Designing a minibinder against lactam utilization protein lamB

The target is lactam utilization protein lamB from Agaricomycotina.

Target sequence: MITAPTAPSFPRVSLNCDMGEGYYRWRLGPDEQLFPLIEYANIACGLHAGDHATMLRMVRLAKQHNVGIGAHPGLDDIKGFGRRKLDVTAEEVYSLALYQLGALKAMVDAEGAVMSHVKPHGMLYFILRDSEELCRAFMKAHKSLTGNGEPLPYLGIAGSNHEKVCAEMGVPFVPEVFVDIDYDPKGNLLGVPQSNPCTTEGIKAKVTSLLTTLSTTDKEGNKLKLPGTERHYTICLHSDMPTALQNVTAARAAIDEWKRAGGK

Starting binder sequence: HDDDDDYDEYYYRFETFDDLKDFLDELFDGVAEYDIEEEDYVYILFFRDKDGADNLLFVMRYAGGYYVQVLRERR

Folding the sequences together gives this model.
């Protein structure tokens, strides 16, 4: 299967965070403190988390901080924070994607800003990794967002159905890697429930290793080379982790140190 | 400036589901019902406590136990 090209607007390496994953008056994670530390925000779109007011506030904050504005659509599952396995049809994936992507797009347009990308949340991300049919249904909604224009970049797992479907449907693709959840020894991304608790020190070490050796460590501590790190790629850190601010700060420091040492 | 939140944040960790249930049984005693099961990986519930304050409960299961966050409206 051919690989999709890296989206030309993304830098060699970037940080992204899930943002606005609260509920109107309650905030899950330190959104305002994270914005100065990241290049791209994945804004929750009102199904797994977020709501009309939270979404608009996140768009405004991202614009204020010159952070790329992306949609973070999830399953219709507030109680499970979009992380529970739910049986969904291709039509349901299409409609939930249209609903969420359309809502954020309208807010971004109303604020005179521009969307930069799409990155699914939680179980939806894994569902699309594991089913070409459902991934195609999502991408149909994704492509409709820009009509006859260039589709927005999709952040996903290089070498997976994410990339395969993006390549087939002409969607720009950005490899995404994770440092606050684990990969198994075969290189499969694990969800939070299957991952060891992250440490800020471990996150800094993983980012440094990705930048200097194009590798990380798996859940068992063994060296793991991830596909896509030889291209322009993005590193995700979850804002709902107990030490989210410290984690993102450490990841930013690792990137800054690498750049000062001559990294490109 | 929004450094002053409208709510307090409480964080807890439990090694086992039984310890988590003991905590939740006390938290929800006479207040509300909850339906978390041992198989659940994550759980969010909104409830109003005995003092009439609104709360958000967030439970996340990880490989070594449970992380719990409670956001409680200041009265």
């Amino acid at each position: 299967m051919i690989t999709a090209p890296t989206a030309p607007s993304f830098p060699r390496v970037s940080l992204n965070c899930d943002m606005g994953e609260g509920y109107y008056r309650w905030r899950l994670g330190p959104d305002e403190q994270l914005f100065p530390l990241i290049e791209y925000a994945n804004i929750a779109c009102g199904l797994h988390a977020g709501d009309h007011a939270t979404m608009l506030r996140m768009v405004r904050l991202a614009k204020q901080h010159n952070v790329g504005i992306g949609a973070h659509p999830g399953l219709d599952d507030i109680k499970g924070f979009g992380r529970r396995k739910l049986d969904v049809t291709a039509e349901e994936v299409y409609s939930l994607a249209l609903y969420q992507l359309g809502a954020l797009k309208a807010m971004v347009d109303a604020e005179g800003a521009v969307m930069s990308h799409v990155k699914p949340h939680g179980m939806l991300y894994f569902i699309l990794r594991d089913s070409e049919e459902l991934c195609r249904a999502f991408m149909k909604a994704h492509k409709s967002l820009t009509g006859n224009g260039e589709p927005l970049p999709y952040l996903g797992i290089a070498g997976s159905n994410h990339e395969k479907v993006c390549a087939e449907m002409g969607v720009p693709f950005v490899p995404e890697v994770f440092v606050d959840i684990d990969y198994d020894p075969k290189g499969n991304l694990l969800g939070v429930p299957q991952s060891n608790p992250c440490t800020t020190e471990g996150i800094k070490a993983k980012v440094t290793s990705l930048l200097t050796t194009l590798s990380t460590t798996d859940k068992e501590g063994n060296k793991l080379k991830l596909p896509g790190t030889e291209r322009h790629y993005t590193i995700c850190l979850h804002s709902d982790m107990p030490t989210a601010l410290q984690n993102v700060t450490a990841a930013r420091a690792a990137i800054d140190e690498w750049k000062r040492a001559g990294g490109k | 400036h929004d450094d002053d939140d409208d709510y307090d944040e409480y964080y807890y960790r439990f090694e086992t589901f039984d310890d988590l249930k003991d905590f939740l049984d006390e938290l929800f005693d006479g207040v509300a019902e909850y339906d978390i099961e041992e198989e659940d990986y994550v759980y969010i519930l909104f409830f109003r406590d005995k003092d009439g304050a609104d709360n958000l409960l967030f439970v996340m299961r990880y490989a070594g136990g449970y992380y719990v966050q409670v956001l409680r409206e200041r009265r």

All structures and binding outcomes here come from computation, and none has been measured.

Round 1. Q: What does the mutation D29→P, in a binder loop, do to binding? A: It is predicted to be harmless. Neither aspartate nor proline makes lasting contact with the target, so there is probably little to gain or lose here. The starting design remains the baseline, the best design so far, on which each new variant is built and against which it is judged.

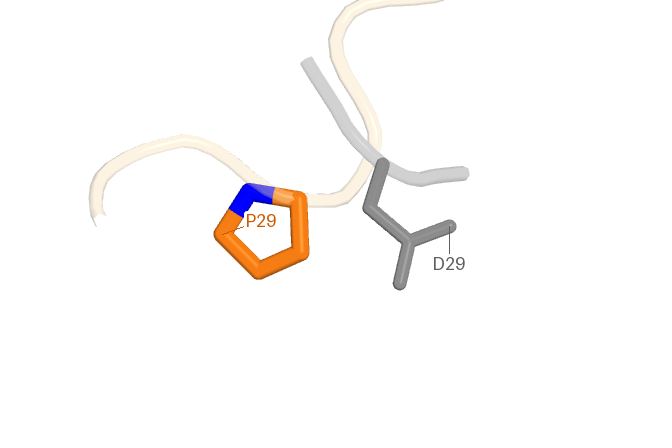
Binder mutation D29→P, with the old side chain gray and the new one orange; target residues, blue in close-ups, are too distant to appear here. Throughout, dashed lines are the polar contacts of just the one model drawn; the description keeps to bonds found in a majority of the models.

Round 2. Q: How does the binder fare with D40→Y/Q69→R, in a loop and on strand 4? A: It ranks better and becomes the baseline. D40 has no stable partner, whereas Y40 lies against target K79, G80 and R84 and hydrogen-bonds to R84. Q69 only grazes target L28, while the longer R69 rests on it and donates a hydrogen bond to its backbone. Nearby contacts shift too, with binder I44 gaining target I78 and binder F58 leaving target F81. Both mutations add contact, so this round alone cannot divide the credit.

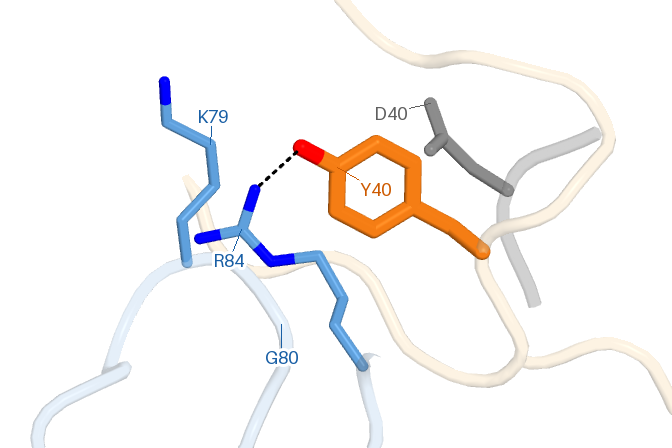
Binder mutation D40→Y beside target K79, G80 and R84.

Round 3. Q: What follows from Y40→T/Y62→F, in that same loop and on strand 3? A: Predicted affinity decreases. Threonine keeps none of the contacts that Y40 makes with target K79, G80 and R84, probably because it is too short. Without its hydroxyl, the ring at binder position 62 moves from target M241 and P242 to V192 and P197. The emptied patch at position 40 is a plausible cause, though either mutation could contribute.

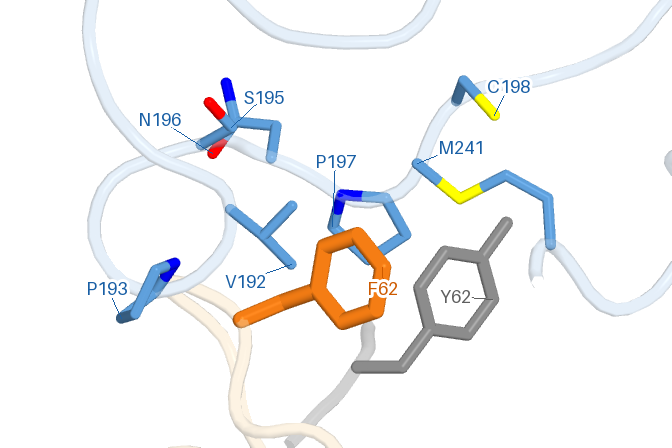
Binder mutation Y62→F among target residues including V192, P197 and M241.

Round 4. Q: Suppose two binder aspartates turn hydrophobic, through D3→M/D54→F in a loop and on strand 3? A: The pair is predicted to impair binding. M3 settles against target R27, which D3 hardly reaches, and F54 meets target W26 just as D54 does. Binder E73, however, loses its salt bridge to target R25. Removing two negative charges near these arginines may cost more than the added hydrophobic surface returns.

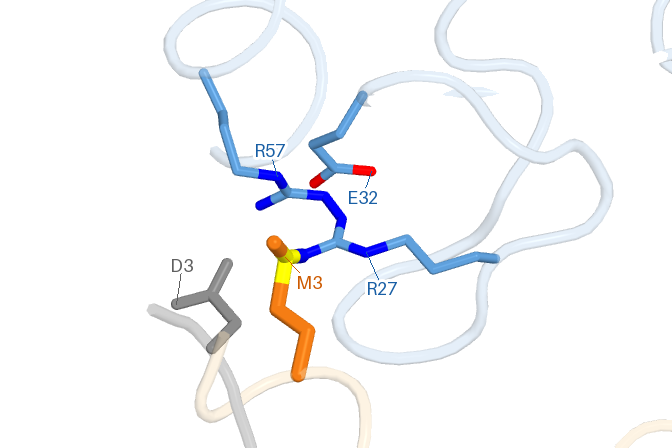
Binder mutation D3→M with target R27, E32 and R57.

Round 5. Q: Does shortening a single side chain on strand 3, with L56→V, matter? A: Yes, the variant ranks worse. Leucine spans target Y23 and W26, but valine reaches only W26. Binder I44 also loses its packing against target I78 and K79, and a new hydrogen bond from binder R69 to the backbone of target R27 does not make up the difference. This aromatic patch appears to need the reach of leucine.

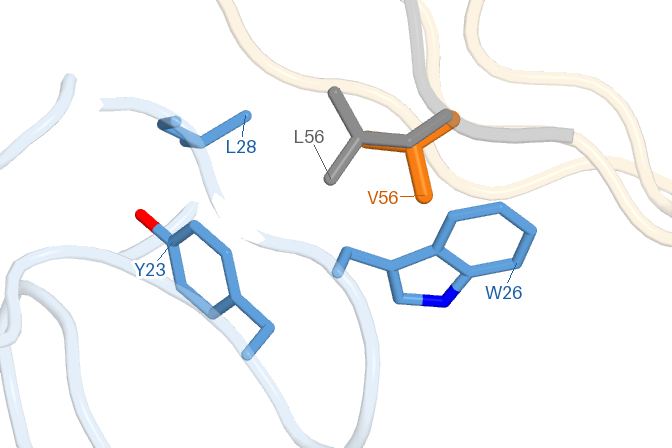
Binder mutation L56→V near target Y23, W26 and L28.

Round 6. Q: What about Y43→D/I44→F, at neighboring positions on strand 2? A: Together they are predicted to be harmful. D43 replaces the tyrosine's packing against target K79 with a salt bridge. F44 keeps the backbone hydrogen bond to K79 and the contact with target F81, but exchanges packing against target Y23, I78 and K79 for L28. Binder Y40 also loses its hydrogen bond to target R84. A flat ring may fit poorly where branched isoleucine sits, although its effect is not separated from that of D43.

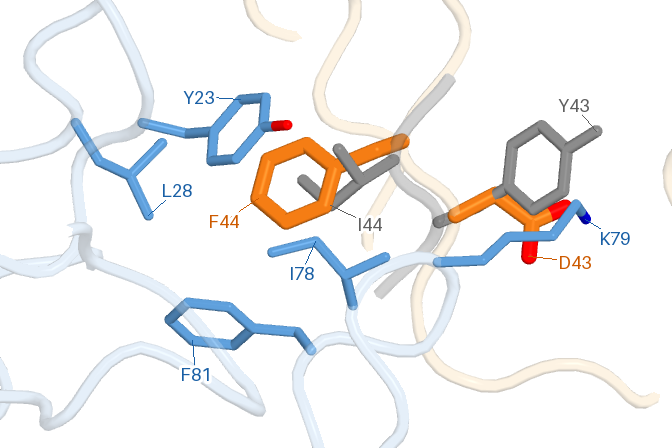
Binder mutations Y43→D/I44→F with target Y23, L28, I78, K79 and F81.

Round 7. Q: How do two new aromatic rings on strand 3, from L56→F/M60→Y, compare with the baseline? A: They rank worse. F56 retains target Y23 and W26 and adds L28, while Y60 touches target P242 as methionine does. The only loss is between binder I44 and target I78. Crowding is possible, but the contacts do not clearly explain the result.

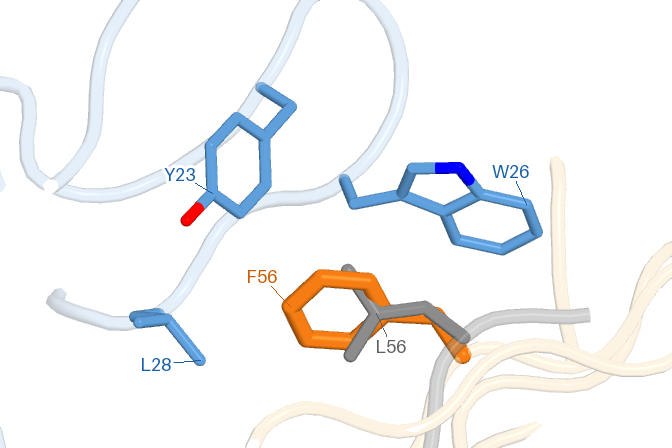
Binder mutation L56→F beside target Y23, W26 and L28.

Round 8. Q: What happens with F46→Y/D54→F, on strands 2 and 3? A: Predicted affinity decreases sharply. In the baseline, F46 nestles against target Y23 and W26, and D54 also lies against W26. The variant cannot be placed reliably on the target, so its contacts are unknown. Burying a hydroxyl without a partner at position 46 could be costly, but F54 is also present in the worse-ranked variant of round 4, and neither mutation can take the blame alone.

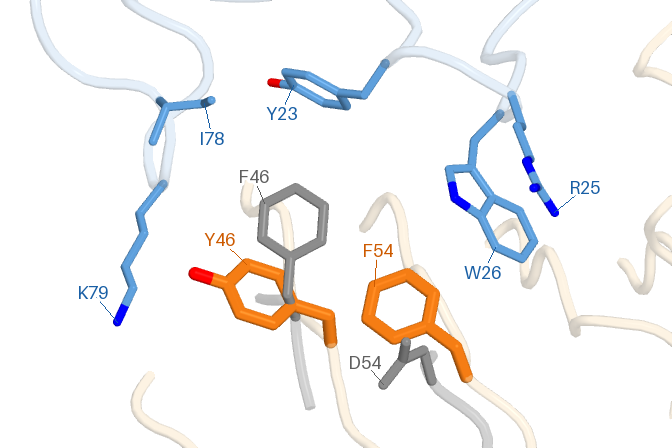
Binder mutations F46→Y/D54→F with target Y23, R25, W26, I78 and K79.

Round 9. Q: And if the binder carries D35→N/F46→L, in a loop and on strand 2? A: It ranks far worse. Neutral N35 gives up the salt bridge to target K79 and scarcely meets that residue. L46 holds on to target W26 but loses Y23. Among other shifts, binder Y40 no longer hydrogen-bonds to target R84. A charge pair and an aromatic contact disappear together, and either or both may account for the large drop.

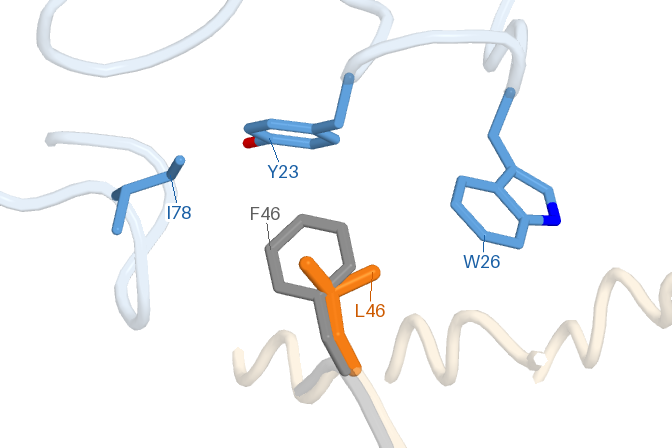
Binder mutation F46→L near target Y23, W26 and I78.

Round 10. Q: Near the binder's N-terminus, what is the effect of D2→N/Y7→V, in a loop and on strand 1? A: The pair is predicted to improve binding and joins the baseline. Position 2 has no persistent target contact in either form. Y7 leans on target W26 and hydrogen-bonds to the backbone of R27, whereas V7 merely brushes target R25. The visible interactions diminish, so they do not explain the gain.

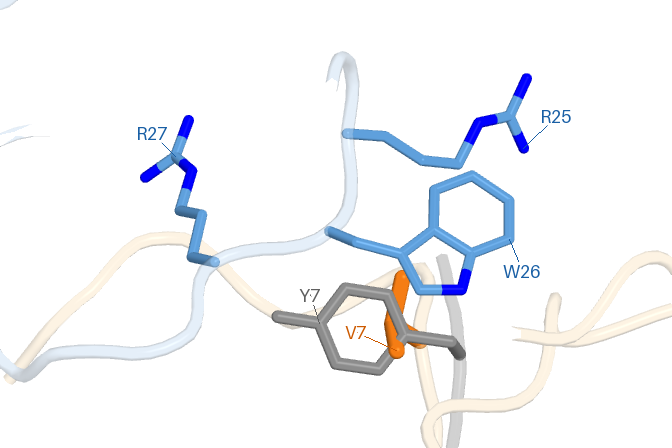
Binder mutation Y7→V with target R25, W26 and R27.

Round 11. Q: Where does F58→Y/R69→L, on strands 3 and 4, leave the design? A: It ranks worse than the new baseline. Y58 stays against target L28 and adds hydrogen bonding to target D240, including its backbone. L69 cannot replace arginine's hydrogen bond to the L28 backbone and makes only a glancing contact there. New hydrogen bonds must repay the cost of stripping water from polar groups, so those of Y58 may bring too little to offset the loss at position 69.

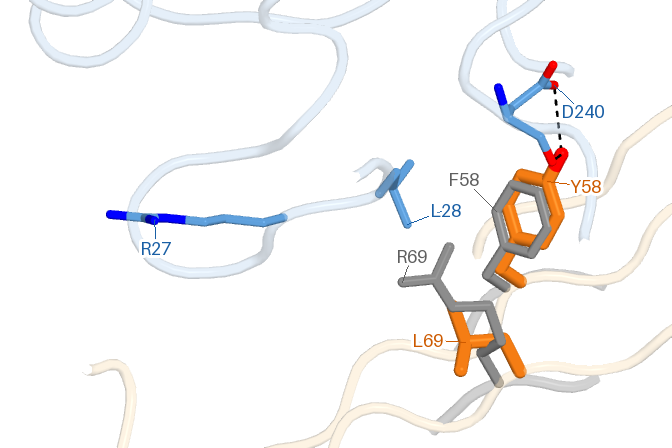
Binder mutations F58→Y/R69→L beside target R27, L28 and D240.

Round 12. Q: What do two leucines on strand 3, from D54→L/Y62→L, do? A: They leave predicted affinity about the same, and the baseline stands. L54 contacts target W26 as aspartate does. L62 leaves target M241 and P242 and only skims V192 and P193, while binder A63 loses target P197. This suggests that neither the charge at position 54 nor the ring at position 62 is essential.

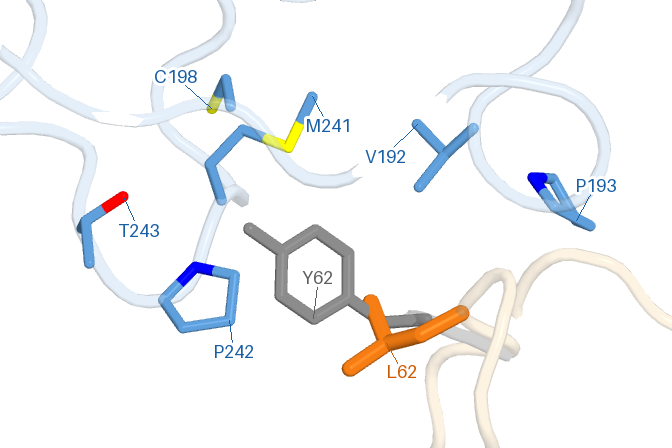
Binder mutation Y62→L among target residues including V192, P193, M241 and P242.

Round 13. Q: How does the binder respond to the longer side chains of I44→M/D54→E, on strands 2 and 3? A: The pair is predicted to impair binding greatly. Like F44 earlier, M44 keeps target F81 and the backbone hydrogen bond to K79, but trades packing against target Y23, I78 and K79 for L28. Binder L56 loses target Y23 as well. E54 still meets target W26, so the contact changes point toward position 44, where isoleucine's shape may matter more than hydrophobicity alone.

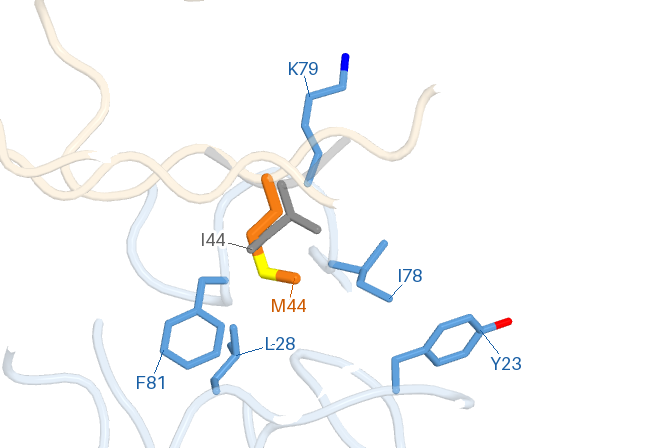
Binder mutation I44→M with target Y23, L28, I78, K79 and F81.

Round 14. Q: What if D54→G removes that strand 3 side chain altogether? A: The mutation is predicted to be harmful. Glycine keeps little of aspartate's contact with target W26, and farther off, binder D35, M60 and Y62 each lose some packing. Since the variant with L54 holds its rank, the likely problem is the missing side chain, or glycine's tendency to loosen a strand, more than the missing charge.

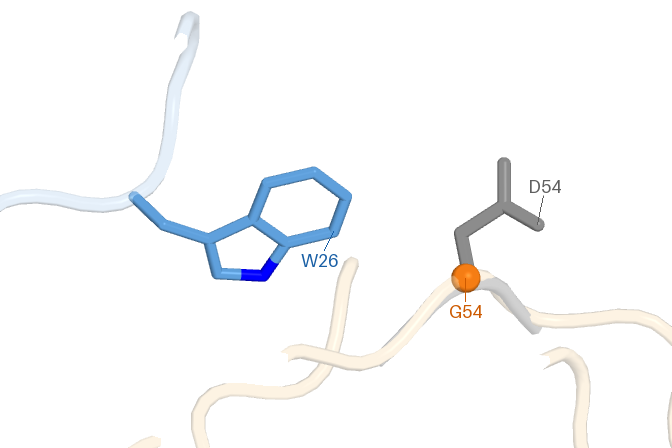
Binder mutation D54→G beside target W26.

Round 15. Q: What comes of the loop mutations N2→D/Y40→F? A: The variant ranks about the same and is not carried forward. Position 2 still has no regular partner. F40 covers target K79, G80 and R84 without tyrosine's hydrogen bond, which suggests that the ring matters more than the hydroxyl. Restoring D2 at no evident cost also hints that Y7→V drives the gain in round 10.

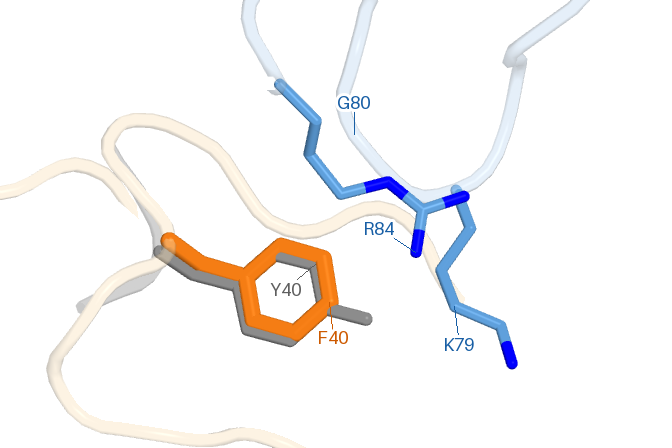
Binder mutation Y40→F with target K79, G80 and R84.

Round 16. Q: What does Y41→E, exchanging a ring for an acid in a binder loop, do? A: Predicted affinity increases, and this variant becomes the baseline. E41 lies against target R83 and P193 as tyrosine does, though the hydrogen bond to target Q194 is gone. A negative charge near R83 may be favorable, but no salt bridge to it appears in this model.

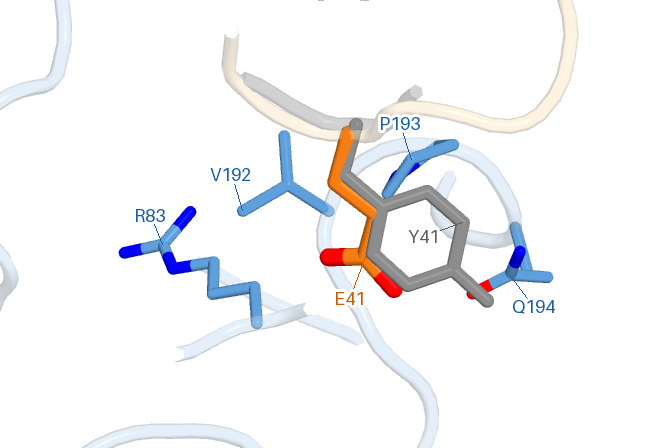
Binder mutation Y41→E near target R83, V192, P193 and Q194.

Round 17. Q: How does D54→E/R69→Q, on strands 3 and 4, compare? A: It is predicted to be harmless, with no clear gain, so the baseline is kept. E54 maintains the contact with target W26. Q69 loses the hydrogen bond and most of the contact with target L28, while binder E41 gains a salt bridge to target R83. Unless these effects cancel, the result points to Y40 as the main contributor in round 2 and M44 as the main liability in round 13.

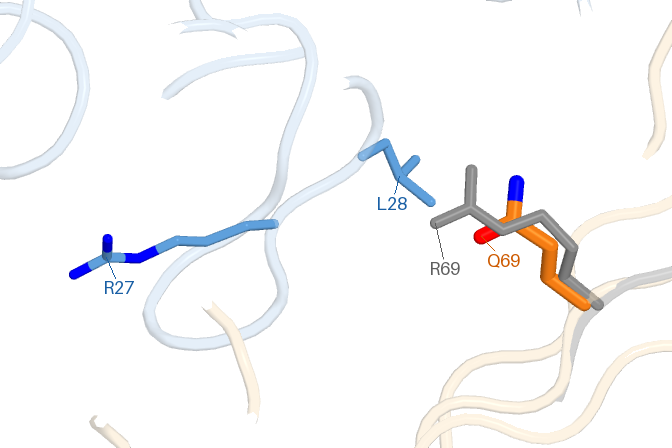
Binder mutation R69→Q beside target R27 and L28.

The best design overall is that of round 16. It carries D2→N/Y7→V/D40→Y/Y41→E/Q69→R, ranks far better than the start and has a confidently predicted interface.

Final binder sequence: HNDDDDVDEYYYRFETFDDLKDFLDELFDGVAEYDIEEEYEVYILFFRDKDGADNLLFVMRYAGGYYVRVLRERR

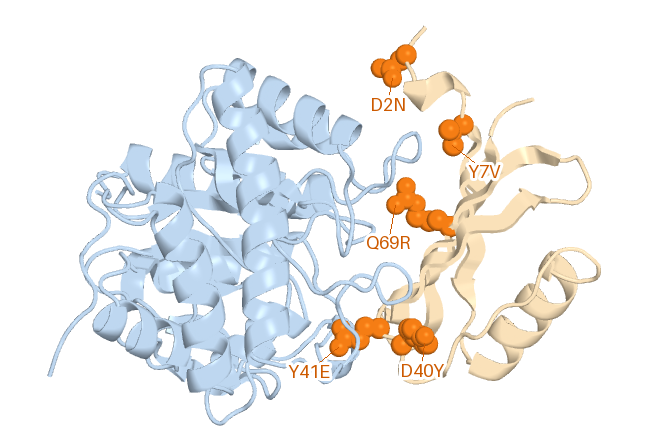
The whole final complex, with the target pale blue, the binder pale orange and the side chains that differ from the start as orange spheres.

What, then, does this target want from a binder? The predictions favor a closely fitted hydrophobic center: branched I44 against target Y23, I78, K79 and F81, with a backbone hydrogen bond to K79, and binder F46 and L56 each spanning target Y23 and W26. Beside this center, they favor an aromatic ring at binder position 40 over target K79, G80 and R84, glutamate at 41 near target R83, and probably valine over tyrosine at 7. The best design also pairs binder D4, D35 and E73 with target R27, K79 and R25, respectively.

Other binder positions seem more forgiving. Position 54 accepts aspartate, glutamate or leucine, 62 accepts tyrosine or leucine, and 69 accepts arginine or glutamine.

The predictions argue directly against valine at 56 and glycine at 54. On the less certain evidence of paired mutations, they also disfavor replacing I44 or F46, neutralizing D35, shrinking position 40 to threonine, and adding aromatic bulk at 54, 56 or 60.